# Tuning a minibinder against the flagellar protein FliT

The target is FliT from Clostridium: MIDFRIEALNIQKEFIILIDKEDFTGIEELIKKRKEFYISYSEHNSKELKEFLNSKEYRDSEIKVNLAFNLLKENVKNEIDRLKASRNASRQYQNNIAHRNGFINKKI

The starting binder has 75 residues: MNEEEKKLVKRLAKAFLIFIKQEILNEFISGKANPEEYPKQIPKIKKKAIKELIKQLDDDFIKPMKKYLKELEEE

Modelled complex:
């Protein structure tokens, strides 16, 4: 149906908006609505669903949603990695000072 | 761990949980569109993908979170 494709693509645009806002509650609600939407459509329309999922419009929308998720994940992961790197650098510096003093003292 | 660090770890956990939920939904939708292509393989593909995502979340986020919680419980 024509309305199915428009609604499916609007859901994808809504995901991008919610991901950019980091609205996790809204994203969870939209995931539930998306599941119900595809269950309702797929019962009698699996060939049309397959054709839509292979369409350029849907694939482009998936690329955009996946990019938004990847950027969110990478931004947060990078913040964690910076925190871990800062702690590891502090520990390595302290350990290197202790090992250098011990190595110098043991060096004959 | 200070309040900023706790919020960052929680934010990361939420981002991965949302990503995992979306990946599972995408596998479900694909199965609805291709019932003959995936009838026997869908559980195996989903199980493998879920295991890989859980492993990444466990190694990079959950284990460090649990370590920080233990440090807080000691004082």
């Amino acid at each position: 149906m024509i309305d199915f494709r428009i609604e499916a693509l609007n859901i994808q645009k809504e995901f991008i908006i919610l991901i950019d806002k980091e609205d996790f509650t809204g994203i969870e609600e939209l995931i539930k609505k998306r599941k119900e939407f595809y269950i309702s459509y797929s019962e009698h329309n699996s060939k049309e669903l397959k054709e839509f999922l292979n369409s350029k419009e849907y694939r482009d929308s998936e690329i955009k949603v996946n990019l938004a998720f990847n950027l969110l994940k990478e931004n947060v992961k990078n913040e964690i990695d910076r925190l871990k790197a800062s702690r590891n650098a502090s520990r390595q510096y302290q350990n290197n000072i202790a090992h250098r003093n011990g190595f110098i003292n043991k060096k004959i | 761990m200070n309040e900023e660090e706790k919020k960052l770890v929680k934010r990361l956990a939420k981002a991965f949980l949302i990503f995992i939920k979306q990946e599972i939904l995408n596998e479900f939708i694909s199965g609805k569109a291709n019932p003959e292509e995936y009838p026997k393989q869908i559980p195996k593909i989903k199980k493998k993908a879920i295991k890989e995502l859980i492993k990444q979340l466990d190694d990079d986020f959950i284990k460090p979170m649990k370590k920080y919680l233990k440090e807080l419980e000691e004082e």

The binder's first helix lies across a mostly helical site. In the middle, the target offers hydrophobic side chains such as Phe15, Phe24, Ile31 and Phe69, bordered by charged ones such as Glu28 and Arg34. One end of the site reaches Tyr38 and Leu53, and the other runs along Val76, Glu79, Ile80 and Leu83.

Every structure and outcome here is a computed prediction, untested by experiment. Each candidate is compared with the parent sequence, meaning the best design up to that point.

## P35E

When you put P35E into the binder, predicted affinity for the target rises. Neither proline nor glutamate makes steady contact from this loop position, so the effect may be indirect. Elsewhere, binder Gln56 meets target Lys77 and binder Asp60 forms a salt bridge with target Arg87, while binder Ala33 and Asn34 lose contacts. The mutation is kept.

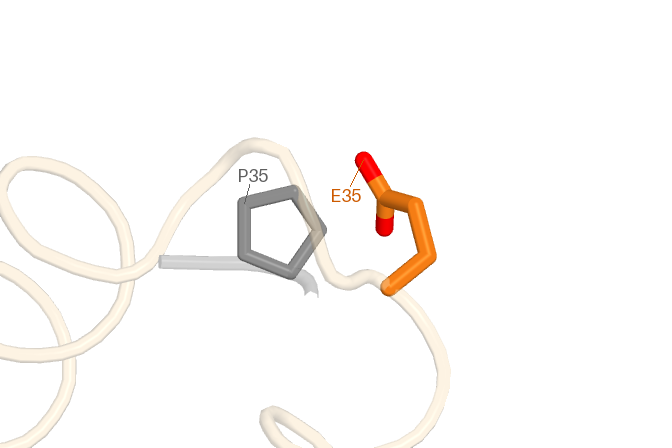
P35E, with the old binder laid onto the new pose, the old side chain gray and the new one orange; target residues, blue in close-ups, are too distant to appear. Here and below, any dashes link polar atoms that lie close in one sampled model; only those that persist from model to model count as bonds in the text.

## F16Y/L25K

The F16Y/L25K candidate is predicted to be a worse binder than the parent sequence. In the parent's first helix, Phe16 rests against target Lys73, and Leu25 against target Ile31, Arg34 and Lys35. A new lysine could be repelled by that arginine and lysine, but the candidate cannot be placed reliably, and either mutation could be responsible. Both are dropped.

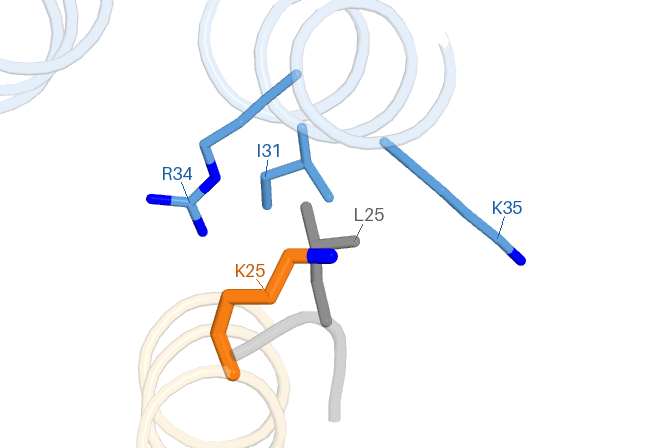
L25K beside target Ile31, Arg34 and Lys35.

## R11V/K14H

Here's what R11V/K14H does to this binder: it lowers predicted affinity. On the first helix, Arg11 forms salt bridges with target Glu22 and Glu79 and touches Val76, whereas valine reaches only target Phe24. Binder His14 keeps the lysine's contact with Phe24 and adds a hydrogen bond to target Glu28. The contacts do not settle which change is costly, and the parent stays.

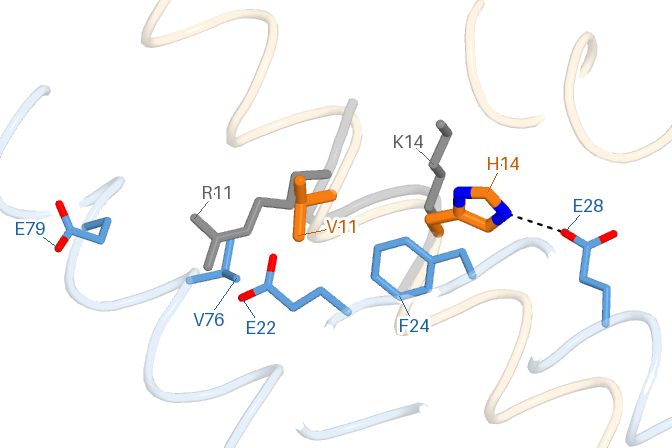
R11V/K14H with target Glu22, Phe24, Glu28, Val76 and Glu79.

## Q22Y/Q56E

In the Q22Y/Q56E candidate, modelled binding is stronger than in the parent sequence. Gln22, on the binder's first helix, touches target Phe15 and Phe69. Tyrosine keeps both, extends to Arg34 and Val65, and hydrogen-bonds to Gln12 and Glu62. A ring tipped with a hydroxyl seems well suited to this partly oily, partly polar pocket.

On the binder's second helix, Glu56 lies against target Lys77 as the glutamine does. Both mutations carry forward, though this comparison cannot divide the credit.

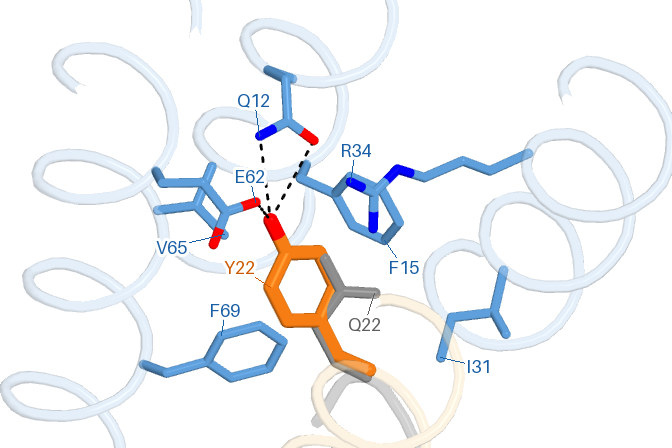
Q22Y among target Gln12, Phe15, Arg34, Glu62, Val65 and Phe69.

## L8S

With L8S introduced, computed affinity holds about steady. Leu8, early in the binder's first helix, sits against target Glu79, Ile80 and Leu83. Serine keeps Ile80 and hydrogen-bonds to Glu79, which may offset the lost hydrophobic contact. The parent retains leucine.

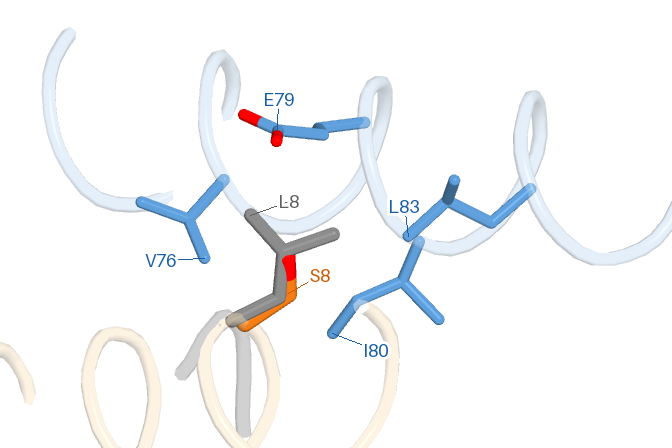
L8S with target Val76, Glu79, Ile80 and Leu83.

## I18V

Applied to this binder, I18V is predicted to be roughly neutral for binding. Midway along the first helix, Ile18 touches target Phe24, Ile27, Glu28 and Phe69. Valine, one carbon smaller, gives up only Phe69, apparently at little cost. The parent is unchanged.

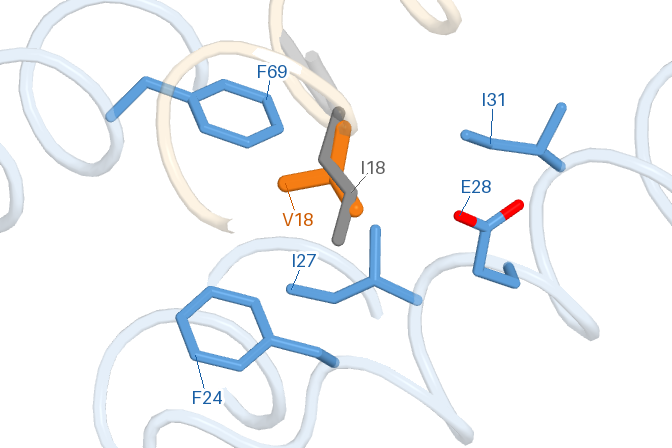
I18V with target Phe24, Ile27, Glu28, Ile31 and Phe69.

## F61T/E75Q

Put F61T/E75Q into the binder, and expected affinity rises. On the third helix, Phe61 leans on target Lys84, while threonine hydrogen-bonds to it, plausibly a better match for a charged partner. Binder position 75 has no lasting target contact before or after, and binder Leu57 loses touch with target Ile80. The mutations are kept together, their separate effects unknown.

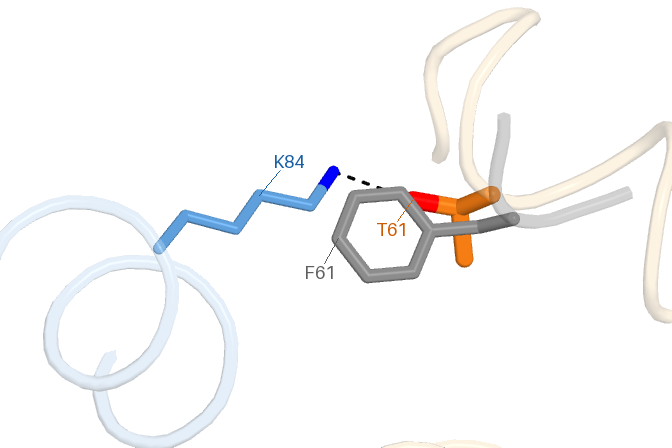
F61T beside target Lys84, with the old binder laid onto the new pose.

## E4W/E56Y

The E4W/E56Y candidate is predicted to bind FliT better than the parent sequence. Binder Glu56 only grazes target Lys77, but tyrosine lies against both Lys73 and Lys77 and hydrogen-bonds to the backbone of Glu74. The long carbon stems of lysines make a good resting place for a ring. Binder Leu57 also reaches Lys77, while binder Lys21 loses packing against target Glu28.

Near the binder's N-terminus, Trp4 merely brushes target Leu83, which Glu4 contacts more fully. That points toward Tyr56 as the useful change, without proving it. Both carry forward.

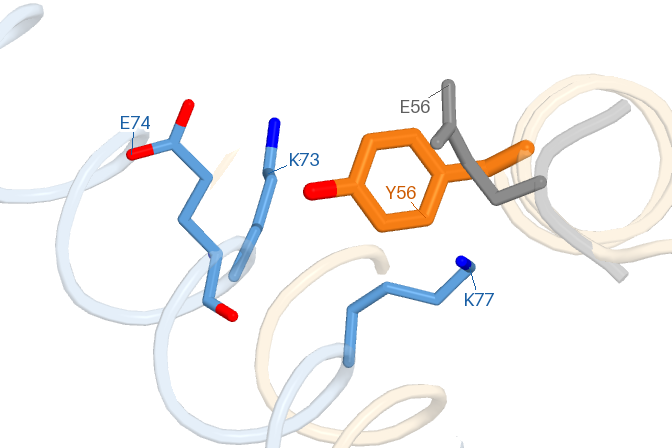
E56Y with target Lys73, Glu74 and Lys77.

## R11I

Here's what R11I does: it leaves predicted affinity about the same. The binder trades its salt bridges to target Glu22 and Glu79 for hydrophobic contact with Phe24 and Val76, and its Leu8 slips off target Leu83. Those salt bridges therefore look replaceable, so their loss alone is a doubtful explanation for R11V/K14H. Arginine stays.

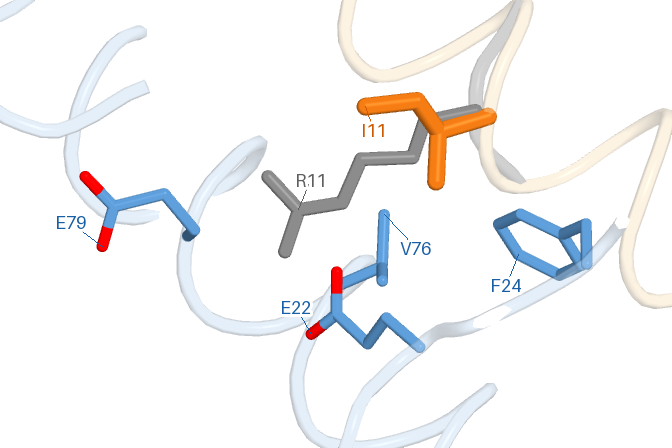
R11I with target Glu22, Phe24, Val76 and Glu79.

## A15R

In the A15R candidate, modelled binding is far weaker than in the parent sequence. The small Ala15 of the binder's first helix tucks against target Phe24 and Leu72. Arginine loses Leu72 and forms a salt bridge with target Glu79, while binder Arg11 loses its own bridge to that residue. Contacts also shift at binder Leu8, Leu12 and Phe16, suggesting that the long side chain disturbs a close fit. The mutation is dropped.

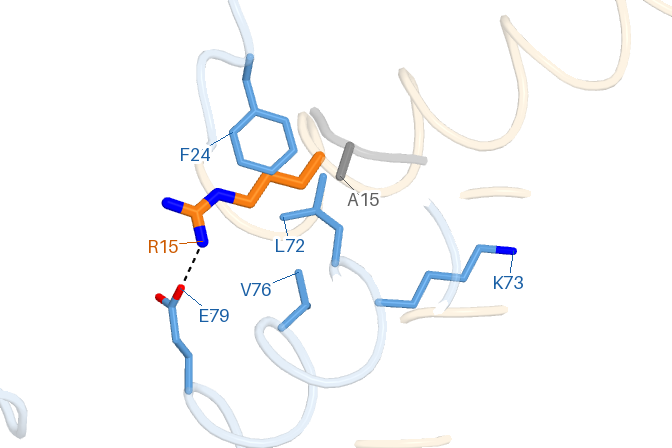
A15R among target Phe24, Leu72, Lys73, Val76 and Glu79.

## N26S/Y56E

With N26S/Y56E introduced, computed affinity falls. On the binder's first helix, Ser26 preserves the asparagine's hydrogen bonds to target Arg34 and Glu62. Binder Glu56 keeps target Lys77 but lets go of Lys73 and the Glu74 backbone, and binder Asp60 loses a salt bridge to target Lys84. Removing the tyrosine is the likelier cause, though serine may contribute. Neither mutation is kept.

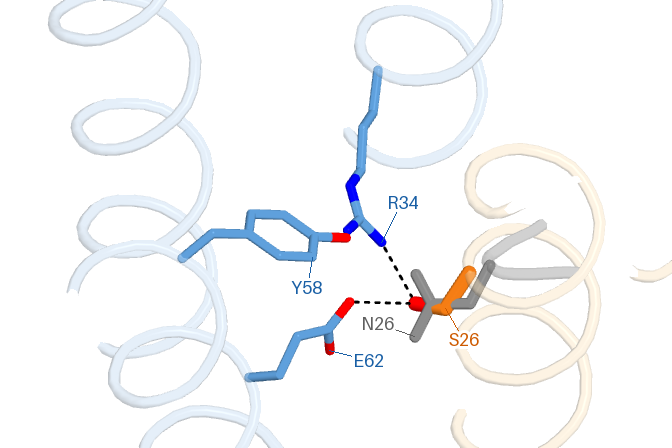
N26S with target Arg34, Tyr58 and Glu62.

## Y22Q

Applied to this binder, Y22Q is predicted to be detrimental to binding. Glutamine retains only target Phe15 from the tyrosine's pocket, and the hydrogen bonds to Gln12 and Glu62 disappear. Binder Phe19 and Phe28 lose contacts too. Because this reversal comes alone, it shows that Tyr22 itself matters in the predictions. The tyrosine stays.

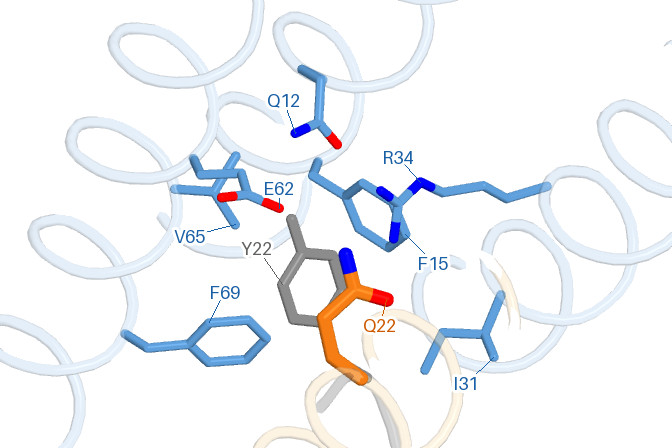
Y22Q among target Gln12, Phe15, Arg34, Glu62, Val65 and Phe69.

## F28L

When you put F28L into the binder, predicted affinity roughly holds. Late in the first helix, Phe28 touches target Lys35 and Ile39, while leucine reaches only Lys35. The ring seems dispensable here, but with no gain the parent keeps it.

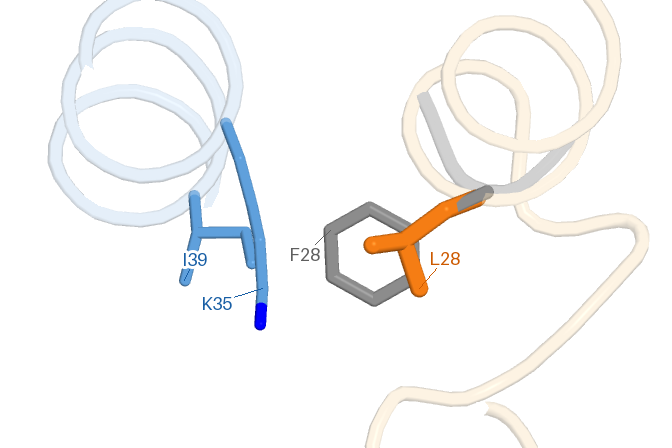
F28L with target Lys35 and Ile39.

## Y38F/L57P

The Y38F/L57P candidate is predicted to be a far worse binder than the parent sequence. Tyr38, on the binder's second helix, touches target Lys35, and Leu57, in the following loop, touches target Lys77. Neither replacement holds a steady contact, and binder Tyr56 loses target Lys73 and Glu74. Proline's restricted backbone may distort this stretch, although the missing hydroxyl at position 38 could also matter. New contacts at binder Leu12 and Ala33 do not compensate, and both mutations are dropped.

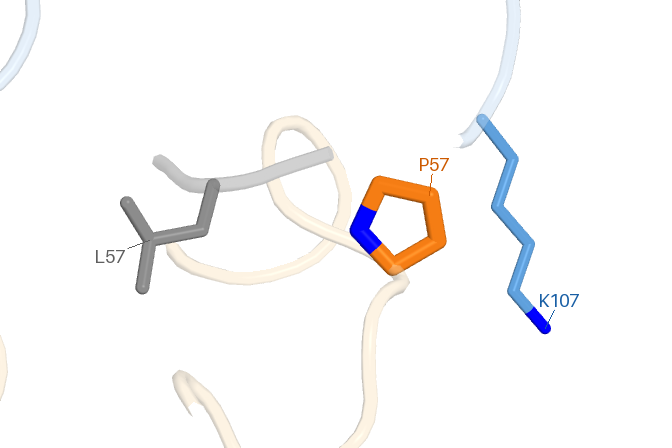
L57P with target Lys107, the old binder laid onto the new pose.

## L8D

Here's what L8D does: it sharply lowers predicted affinity. In this parent, Leu8 nestles among target Val76, Glu79, Ile80 and Leu83. The candidate yields no trustworthy arrangement of the complex, so its contacts are unknown. Since serine is tolerated in an earlier parent, the likely trouble is a negative charge on a hydrophobic patch beside Glu79. Leucine stays.

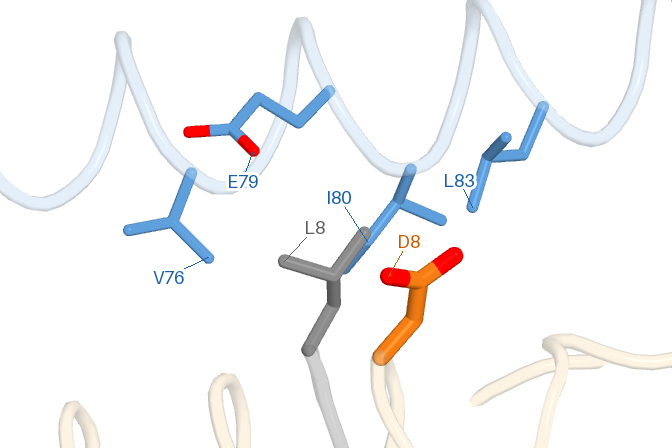
L8D laid onto the earlier design's pose, with target Val76, Glu79, Ile80 and Leu83.

## I18V on the current parent

In this I18V candidate, modelled binding is stronger than in the parent sequence. As before, valine keeps target Phe24, Ile27 and Glu28 and gives up Phe69. Binder Phe19 also loses target Asn66. These contacts do not explain the gain. The parent has acquired other mutations since the neutral result, so context may matter. Val18 carries forward.

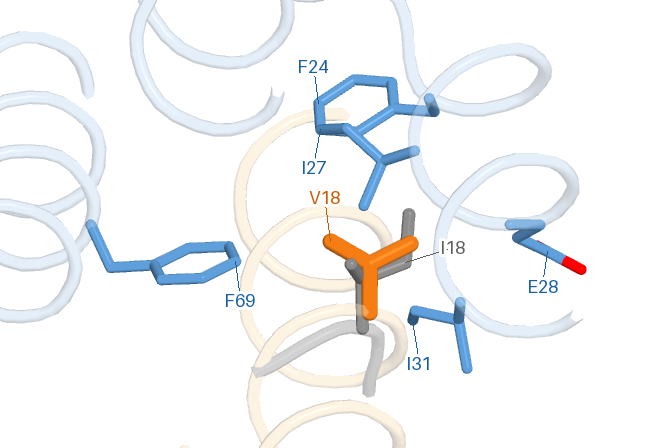
I18V beside target Phe24, Ile27, Glu28, Ile31 and Phe69.

## K14H/K32N

With K14H/K32N introduced, expected affinity stays about level. Binder His14 rests on target Phe24 just as lysine does, and binder loop position 32 makes no steady contact with either side chain. Histidine thus appears tolerable in this pairing. Neither mutation is kept.

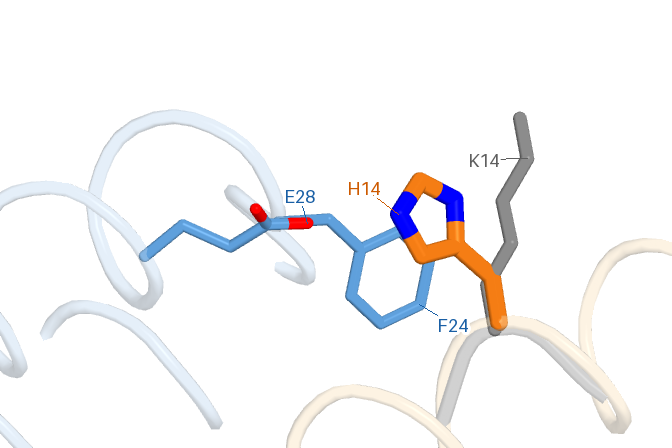
K14H with target Phe24 and Glu28.

## The resulting design

The best design overall is: MNEWEKKLVKRLAKAFLVFIKYEILNEFISGKANEEEYPKQIPKIKKKAIKELIKYLDDDTIKPMKKYLKELEEQ

It carries E4W/I18V/Q22Y/P35E/Q56Y/F61T/E75Q relative to the start. It is predicted to bind far better than the starting binder, with a confidently modelled interface.

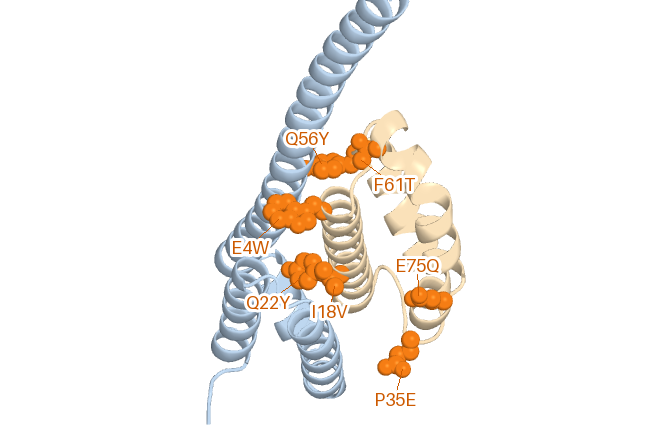
The final complex, with the target pale blue, the binder pale orange and the side chains that differ from the start as orange spheres.

## What FliT wants from a binder

The predictions favor a long helix across the target's hydrophobic middle. The clearest preference is tyrosine at binder position 22, with its ring against target Phe15 and Phe69 and hydrogen bonds to Gln12 and Glu62. Along the same binder face, they favor a small residue at 15, a compact hydrophobic one at 18, and leucine or uncharged serine at 8. Binder Phe19, Leu25 and Ile29 supply further packing, and Asn26 adds hydrogen bonds.

A second patch meets the target's Lys73, Lys77 and Lys84. Here the favored binders carry Tyr56, Leu57 and Thr61, although the evidence comes from paired mutations, with Asp58 and Asp60 providing salt bridges. Binder positions 11, 14 and 28 allow some variation.

The predictions argue most strongly against aspartate at binder position 8, arginine at 15 and the Y38F/L57P pair. They also disfavor F16Y/L25K, R11V/K14H, N26S/Y56E and a return to glutamine at 22.